# Designing a minibinder against TusC

A tyrosine stands on a helix of TusC, a sulfurtransferase complex subunit from Rheinheimera, offering a binder both an aromatic face and a hydroxyl group. The site around it consists mostly of leucines, alanines and charged side chains.

The target sequence: MRRAVIIQQHSAWSSSAAREAQDLALALAAAEHQVTLLYRGASVTQLLPLAQPLILKDFTVTQKLFALYDIEQVAVCQQAMAEFQLSANRLRLTVDVLDEPAQRALLDLADFVVVI

The starting design, a helical minibinder of 93 residues: SIYLRAEALLIPMLRFALLNDDEEFYEELKKQRKEMRKLFRKLMKAEEEYREEGSKESREEYLKRYRKFMKALRKLEKRYEKYQKRARRAANQ

The two are predicted to dock like this:
């Protein structure tokens, strides 16, 4: 099974990147990849309950699809959490909070990485 | 893989069903996905057996499973066409 990491960088409010990343993750999982989503920078805001209502519903729909496709590995950048003054208990998902060395290790083990 | 074609059709329909709170359609799609996955697993097993044995019997089983999978895929494509019409109407409302 090949390991894929999808890095997201854009906020909940600034682009269609979140949907594109979701679609790619589902397609790769369907193709027997082990998919990890890594949220860096402003993209950590996609995981907050205060997102716009339309974005919030689309996110909950995606959570159900991720469960159906066995996508369970979600990681967030520790530096991004600190910059946005967030703690893991404010997020809508259970996540692994990774410092820089842990993120580097994750990416080193990946068969390929996509930045969106 | 030809299974990826099935998933390319299923994912948008599953999302549409969930966004529109269409539980019946969502459950039907999950059932169809389960059936497609089962047919694909049987096809892959038959392909492996044919590759390993090369017998007339294993070739005939492989072709039988291939035709069954393709028939199911064509049914899924027809459902996808109906979904596309439905989705376009919803977007215009």
């Amino acid at each position: 099974m090949r390991r894929a990491v999808i890095i997201q960088q854009h906020s909940a409010w600034s682009s269609s990147a979140a949907r594109e990343a979701q679609d790619l993750a589902l397609a790769l999982a369907a193709a027997e990849h082990q998919v990890t989503l890594l949220y860096r920078g402003a993209s950590v805001t996609q995981l907050l309950p205060l997102a716009q209502p339309l974005i919030l519903k689309d996110f909950t729909v995606t959570q159900k699809l991720f469960a159906l496709y066995d996508i369970e590995q979600v990681a967030v950048c520790q530096q991004a959490m600190a910059e946005f003054q967030l703690s893991a208990n404010r997020l809508r998902l259970t996540v692994d909070v990774l410092d820089e060395p842990a993120q580097r290790a994750l990416l080193d083990l990946a068969d390929f990485v996509v930045v969106i | 893989s030809i299974y990826l074609r099935a998933e390319a059709l299923l994912i948008p329909m599953l999302r549409f069903a969930l966004l529109n709170d269409d539980e019946e359609f969502y459950e039907e799609l999950k059932k169809q996905r389960k059936e497609m996955r089962k047919l694909f697993r049987k096809l892959m097993k038959a392909e492996e057996e044919y590759r390993e044995e090369g017998s007339k019997e294993s070739r005939e089983e492989y072709l039988k499973r291939y035709r069954k999978f393709m028939k199911a895929l064509r049914k899924l494509e027809k459902r996808y066409e109906k979904y596309q019409k439905r989705a376009r109407r919803a977007a215009n409302q």

On the binder's first helix, L4 lies against target A30 and A31, and E7 hydrogen-bonds to the target tyrosine, Y69. Binder I11, L14, L18 and L19 cover a nonpolar surface that includes target L26, V61, L65 and L68. Binder R15 forms a salt bridge with target D23, as does binder D21 with target K57. From the second helix, K30 and R33 reach target L68 and Y69, respectively.

All structures and binding effects described here are computed, and however believable they seem, none has been measured. Each variant is compared with the parent, meaning the best design so far.

## Around the tyrosine

The first variant, R33→L, replaces the second-helix arginine that rests against target Y69. It is expected to reduce affinity sharply. No reliable bound arrangement emerges, so there are no new contacts to inspect. Leucine is usually a reasonable neighbor for an aromatic ring, and the starting contacts do not explain the loss.

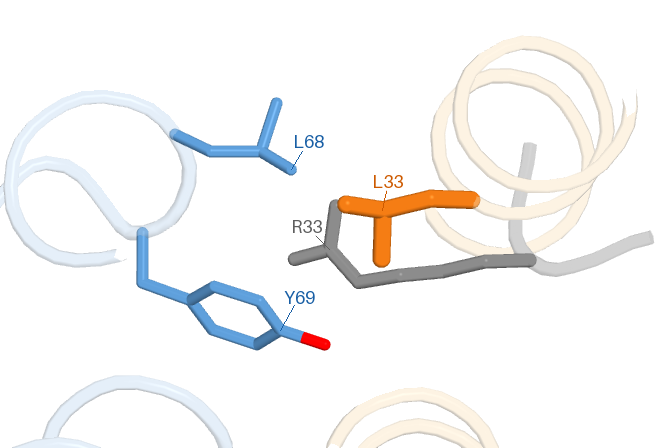
R33→L beside target L68 and Y69, with the old side chain in gray, the new one in orange and target residues in blue. Each close-up shows one of several predicted models, with close polar atoms joined by dashes; the text counts only contacts that most of the models share.

In Y3→T/N20→H/L73→M, only Y3 starts with any lasting target contact, a light brush against A30. The combination is expected to reduce affinity. None of the new side chains engages the target, and binder L19 loses its backbone hydrogen bond to target K57. The neighboring mutation at position 20 might disturb that bond, but its effect cannot be separated from the others.

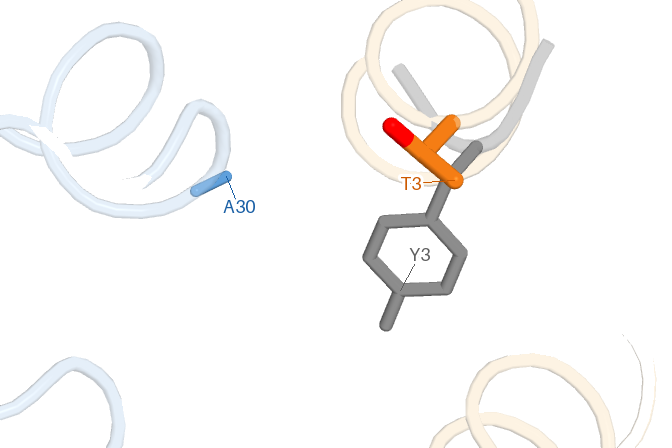
Y3→T near target A30.

R5→Y/R33→H/L73→M changes the arginine lying against target Y69, along with two residues that have no steady partner on the target. A large reduction in affinity is expected. The complex is too uncertain to interpret, leaving open which mutation is responsible.

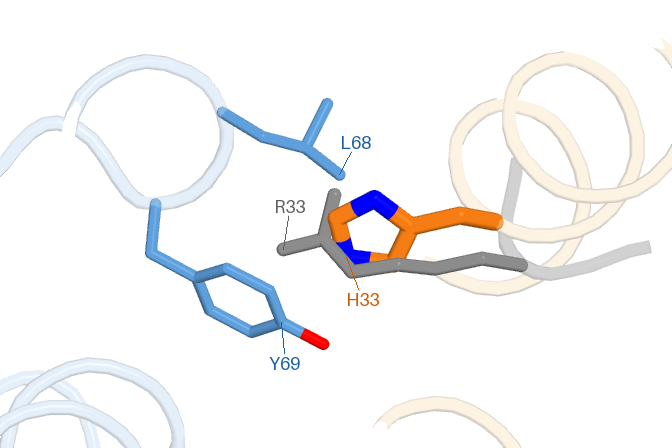
R33→H with target L68 and Y69.

I11→Q/L14→I/Y26→L alters the nonpolar face. In the parent, I11 touches target L26 and Y69, L14 touches target L68 and Y69, and binder Y26 grazes target K64 and L68. This variant is expected to reduce affinity greatly, and it yields no dependable pose. A polar amide among nonpolar groups could be costly, as could moving a side-chain branch closer to the backbone, but neither is tested alone.

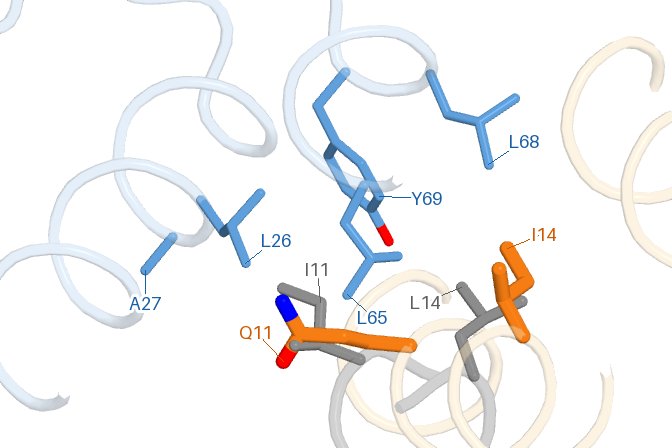
I11→Q and L14→I opposite target L26, A27, L65, L68 and Y69.

## The alanine patch

E7→Q removes the charge from a residue that lies against target A30 and Y69 and hydrogen-bonds to the latter. Affinity is expected to stay about the same, and the starting design remains the parent. Glutamine keeps the hydrogen bond and the A30 contact, though it no longer nestles against the tyrosine. The bond apparently needs a polar group of this reach more than a negative charge.

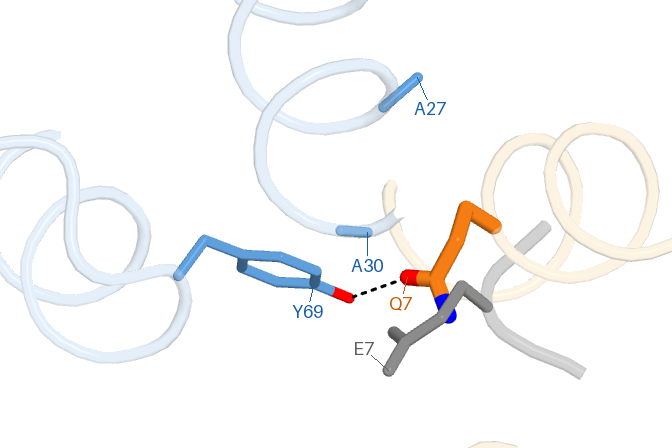
E7→Q among target A27, A30 and Y69.

Y3→Q/E7→Q/R74→K combines that mutation with changes to Y3, which skims target A30, and R74, a third-helix residue without steady target contact. It is expected to enhance affinity, and all three mutations pass into the new parent.

Binder Q3 now rests on target A30 and hydrogen-bonds to its backbone, while Q7 touches target A27, A30 and Y69 and retains the tyrosine hydrogen bond. Binder L4 and I11 shift onto target A27, leaving A31 and Y69 respectively, and binder R37 gains a salt bridge to target D70. Alanine's small side chain can leave backbone within reach of an amide, which may be why glutamine suits this patch. Still, no single mutation can be credited.

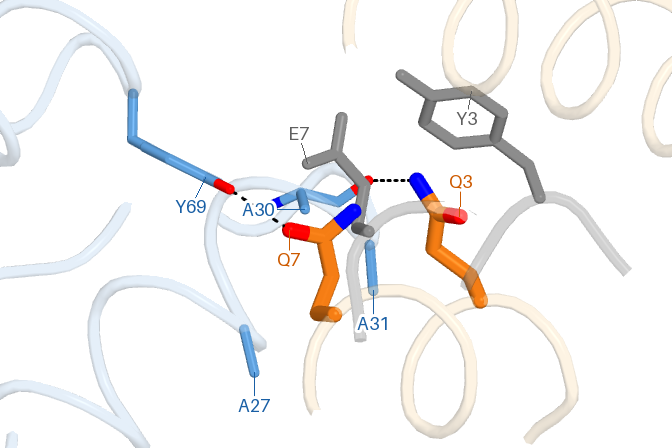
Y3→Q and E7→Q with target A27, A30, A31 and Y69.

## The rim and its surroundings

S58→T adds a methyl group to a third-helix residue that has no lasting contact with TusC. No appreciable change in affinity is expected, and the parent keeps serine. Threonine is likewise unengaged, which probably accounts for the indifference.

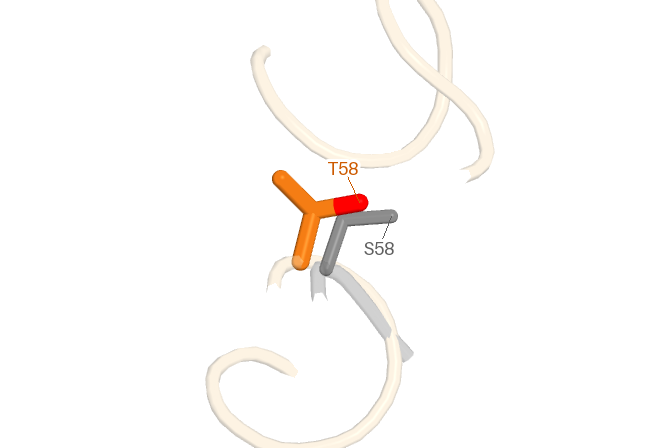
S58→T, with no target residue near enough to draw.

L14→Y/L19→T/R41→V spans the interface. Binder L14 sits against target L65, L68 and Y69; L19 touches target V61 and makes the backbone hydrogen bond to K57; and R41 pairs with target E32. Together the mutations are expected to reduce affinity severely. The binder cannot be placed with confidence. Crowding at position 14, a smaller nonpolar surface at 19 and a missing charge at 41 are all possible causes.

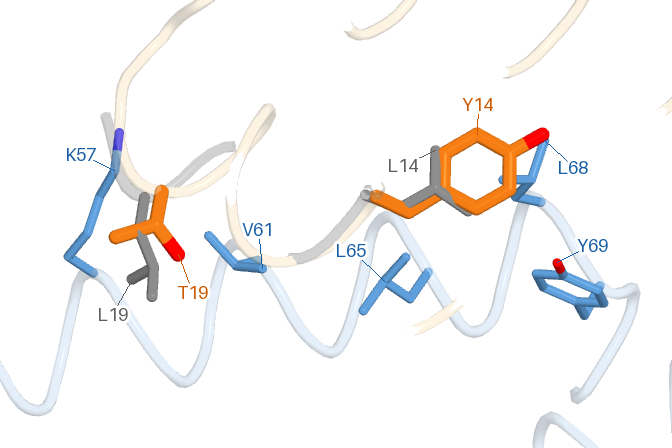
L14→Y and L19→T facing target K57, V61, L65, L68 and Y69.

N20→D puts a negative charge at the end of the first helix, where asparagine has no steady target partner. The mutation is expected to reduce affinity. Aspartate finds no partner either, while farther away binder R37 loses its salt bridge to target D70 and binder R33 gains a hydrogen bond to target Y69. Local contacts offer no explanation.

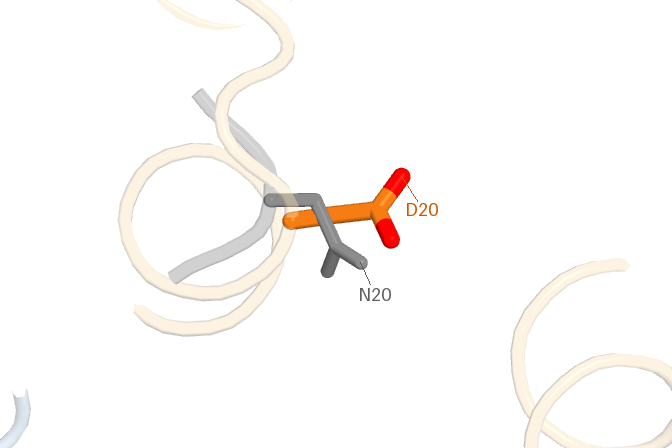
N20→D, with no target residue close enough to appear.

R37→K keeps the positive charge of the second-helix residue that bridges to target D70. Affinity is expected to fall. Lysine holds no steady target contact, and binder Q7 slips off target A27, although R33 again gains a hydrogen bond to target Y69. Arginine's longer reach and broad guanidinium group probably matter here, so equal charge does not make the two interchangeable.

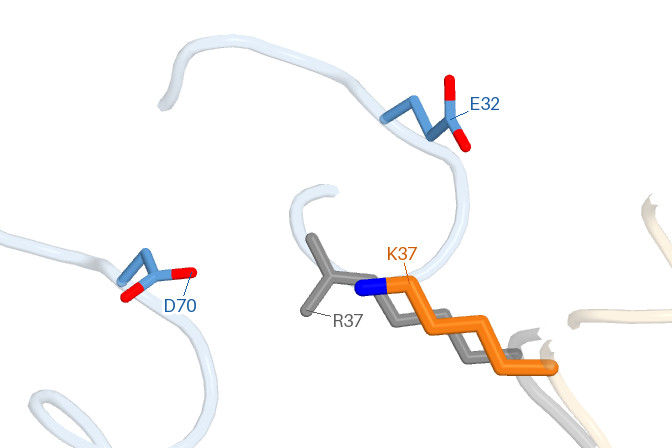
R37→K near target E32 and D70.

## Along the first helix

Q7→R exchanges the glutamine that touches target A27 and A30 and hydrogen-bonds to Y69. It is expected to reduce affinity steeply. Arginine retains only the A30 contact. Binder Q3 also loses its bond to the target backbone, and L4 and I11 leave target A27, with I11 returning to Y69. The longer, charged side chain seems unable to fit between the alanines and the tyrosine without unsettling its neighbors.

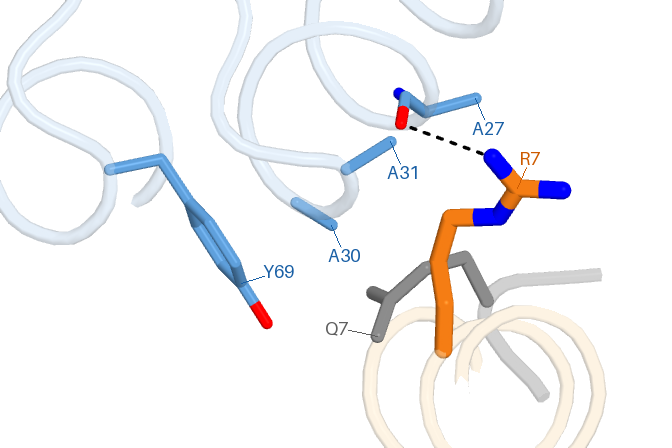
Q7→R beside target A27, A30, A31 and Y69.

R15→F replaces an arginine in mixed surroundings: it forms a salt bridge with target D23 and touches L65, but also lies against the like-charged target R19. The expected result is a large reduction in affinity. Phenylalanine finds nonpolar partners in target L26, V61 and L65, but the salt bridge is gone. Binder Q3 also loses its hydrogen bond, and Q7 and I11 leave target A27. Pairing with D23 appears to be worth more than the new packing and any relief from repulsion.

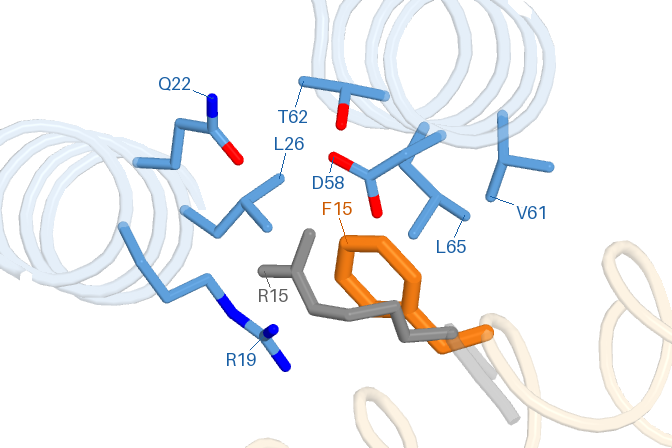
R15→F amid target residues including R19, L26, V61 and L65.

R15→A/D21→E/R41→K changes residues that form salt bridges with target D23, K57 and E32, respectively. This set is expected to reduce affinity strongly, and no trustworthy complex results. Losing the D23 partner would be consistent with the phenylalanine variant, but the other mutations alter reach while preserving charge and may also contribute.

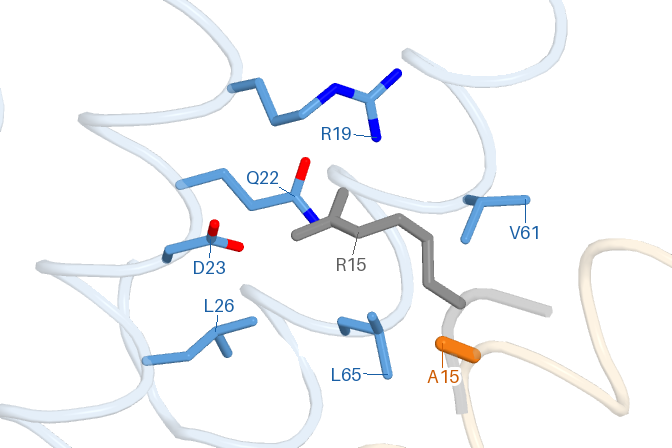
R15→A with target R19, Q22, D23, L26, V61 and L65.

L4→N places a polar side chain where leucine lies against target A27. It is expected to reduce affinity. Asparagine only brushes target A31. Binder Q7 and I11 lose target A27, I11 regains Y69, and binder L14 loses target L65. A nonpolar residue at position 4 probably helps seat the whole helix.

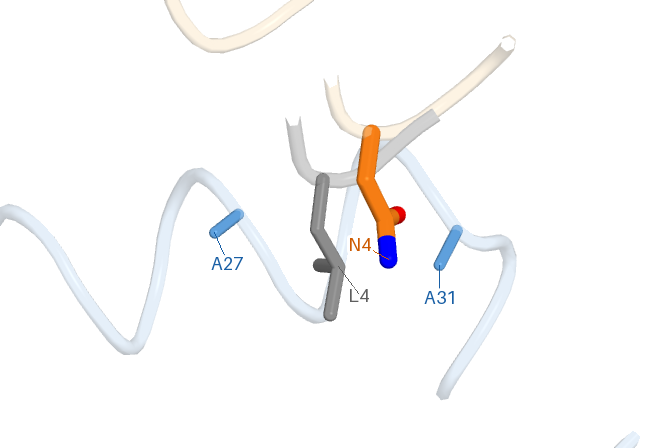
L4→N next to target A27 and A31.

L18→V shortens a side chain that contacts target V61, K64 and L65. Predicted affinity drops markedly. Valine keeps V61 and K64 but misses L65. Nearby, binder R15 moves from target L65 to V61, and farther along, Q7 and I11 lose target A27. Gains by binder L19 and R33 evidently do not compensate. Leucine's length seems important, and valine's lower preference for helices may add to the cost.

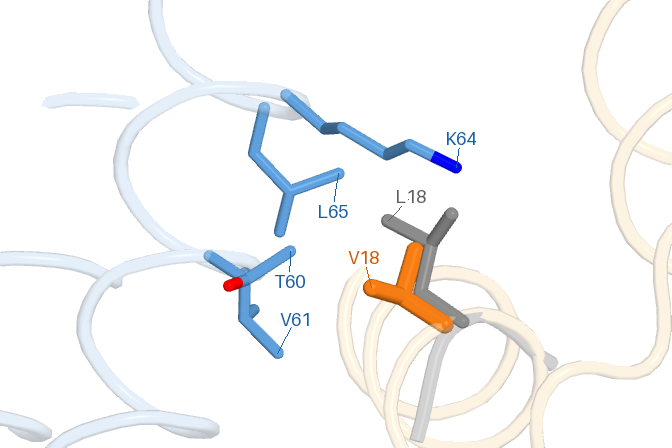
L18→V against target T60, V61, K64 and L65.

Q3→A/Q7→W/L10→M replaces the glutamines bonded to the target's A30 backbone and Y69, plus a leucine in faint contact with Y69. The variant is expected to reduce affinity substantially. Binder A3 has no steady contact, and M10 stays as marginal as leucine. W7 lies on target A30 and takes over the bond to its backbone, but leaves A27 and Y69. As with arginine at position 7, losing the tyrosine bond is a plausible cause, though here the mutations are confounded.

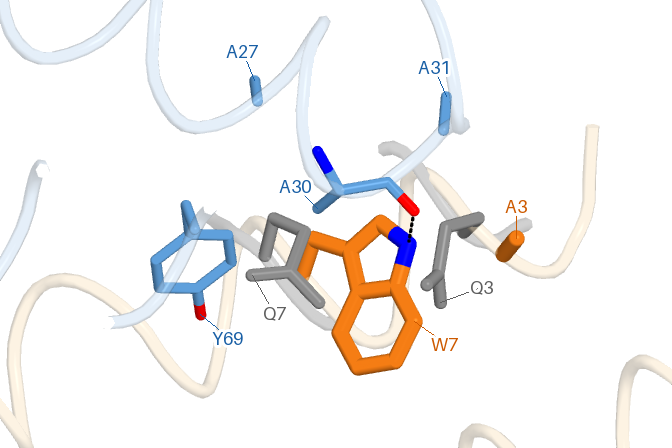
Q3→A and Q7→W around target A27, A30, A31 and Y69.

## Where both helices meet the target

F40→W enlarges a second-helix ring that lightly contacts target A30, A31 and E32. The mutation is expected to enhance affinity and is carried forward. Tryptophan only skims A30 and A31, and binder L19 loses its backbone hydrogen bond to target K57, so the contacts do not explain the gain. The larger ring might support the binder's own packing.

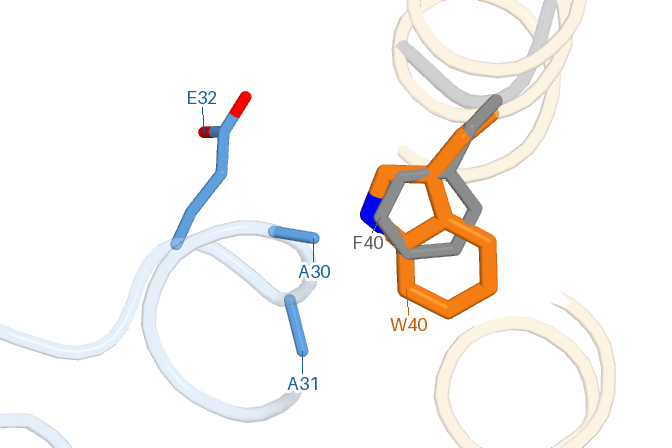
F40→W near target A30, A31 and E32.

R33→L is now made in a parent where the arginine lies against target L68 and Y69 and hydrogen-bonds to the L68 backbone. Here it is expected to enhance affinity, and the variant becomes the parent. Leucine gives up the hydrogen bond but keeps the nonpolar contacts. Binder Y26 settles onto target L68, while R37 gains contact with target A30 and a hydrogen bond to the A29 backbone.

The same mutation is predicted to be very damaging in the starting design. The mutations accepted since then may seat the binder so that leucine can exploit this nonpolar surface. A mutation's value can therefore depend on the parent that receives it.

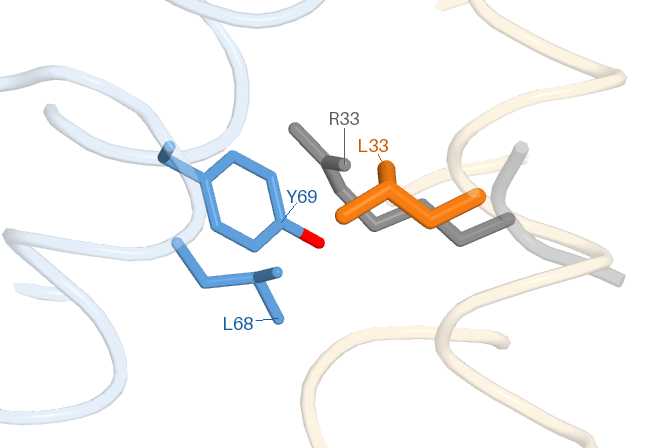
R33→L alongside target L68 and Y69.

Q7→N removes a methylene from the glutamine that contacts target A27 and A30 and bonds to Y69. It is expected to reduce affinity greatly, so the parent stands. Asparagine reaches only A27. Binder L4 also loses target A27 and L28, and W40 loses a hydrogen bond that it makes to the target A31 backbone in this parent. Since the amide is unchanged, insufficient length is the likely reason.

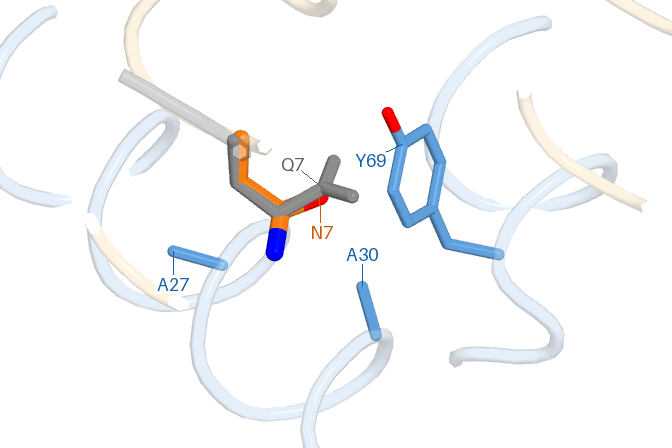
Q7→N with target A27, A30 and Y69.

## The whole interface

The best design carries Y3→Q/E7→Q/R33→L/F40→W/R74→K. Its interface is modelled with confidence, and its predicted affinity is far better than that of the starting design.

Its sequence: SIQLRAQALLIPMLRFALLNDDEEFYEELKKQLKEMRKLWRKLMKAEEEYREEGSKESREEYLKRYRKFMKALKKLEKRYEKYQKRARRAANQ

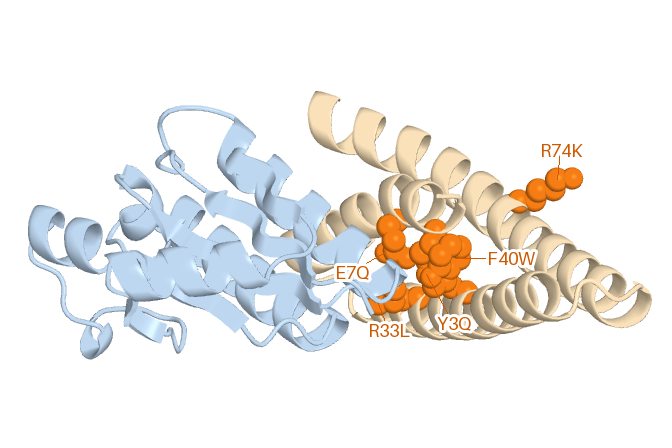
The final complex, with the target in pale blue, the binder in pale orange and side chains that differ from the start as orange spheres.

Against TusC, the predictions favor a helix that combines nonpolar packing with polar groups of suitable reach. Binder L4, I11, L14 and L18 form a stripe running from target A27 to V61 and L65, with single mutations supporting leucine at positions 4 and 18. Position 7 calls for glutamine or glutamate to bond with target Y69, and position 15 for arginine to pair with target D23. Glutamine at position 3 reaches the target A30 backbone, although its benefit is never isolated.

On the second helix, the predictions favor arginine at 37, facing target E32 and D70, and tryptophan at 40. Leucine at 33 is favored against target L68 and Y69 once the other accepted mutations are present. Binder D21 and R41 retain salt bridges at the rim, but neither is tested alone. The predictions argue against shortening positions 7, 18 or 37, putting a bulky side chain at 7, making position 4 polar, placing aspartate at 20, or trading the salt bridge at 15 for nonpolar contact.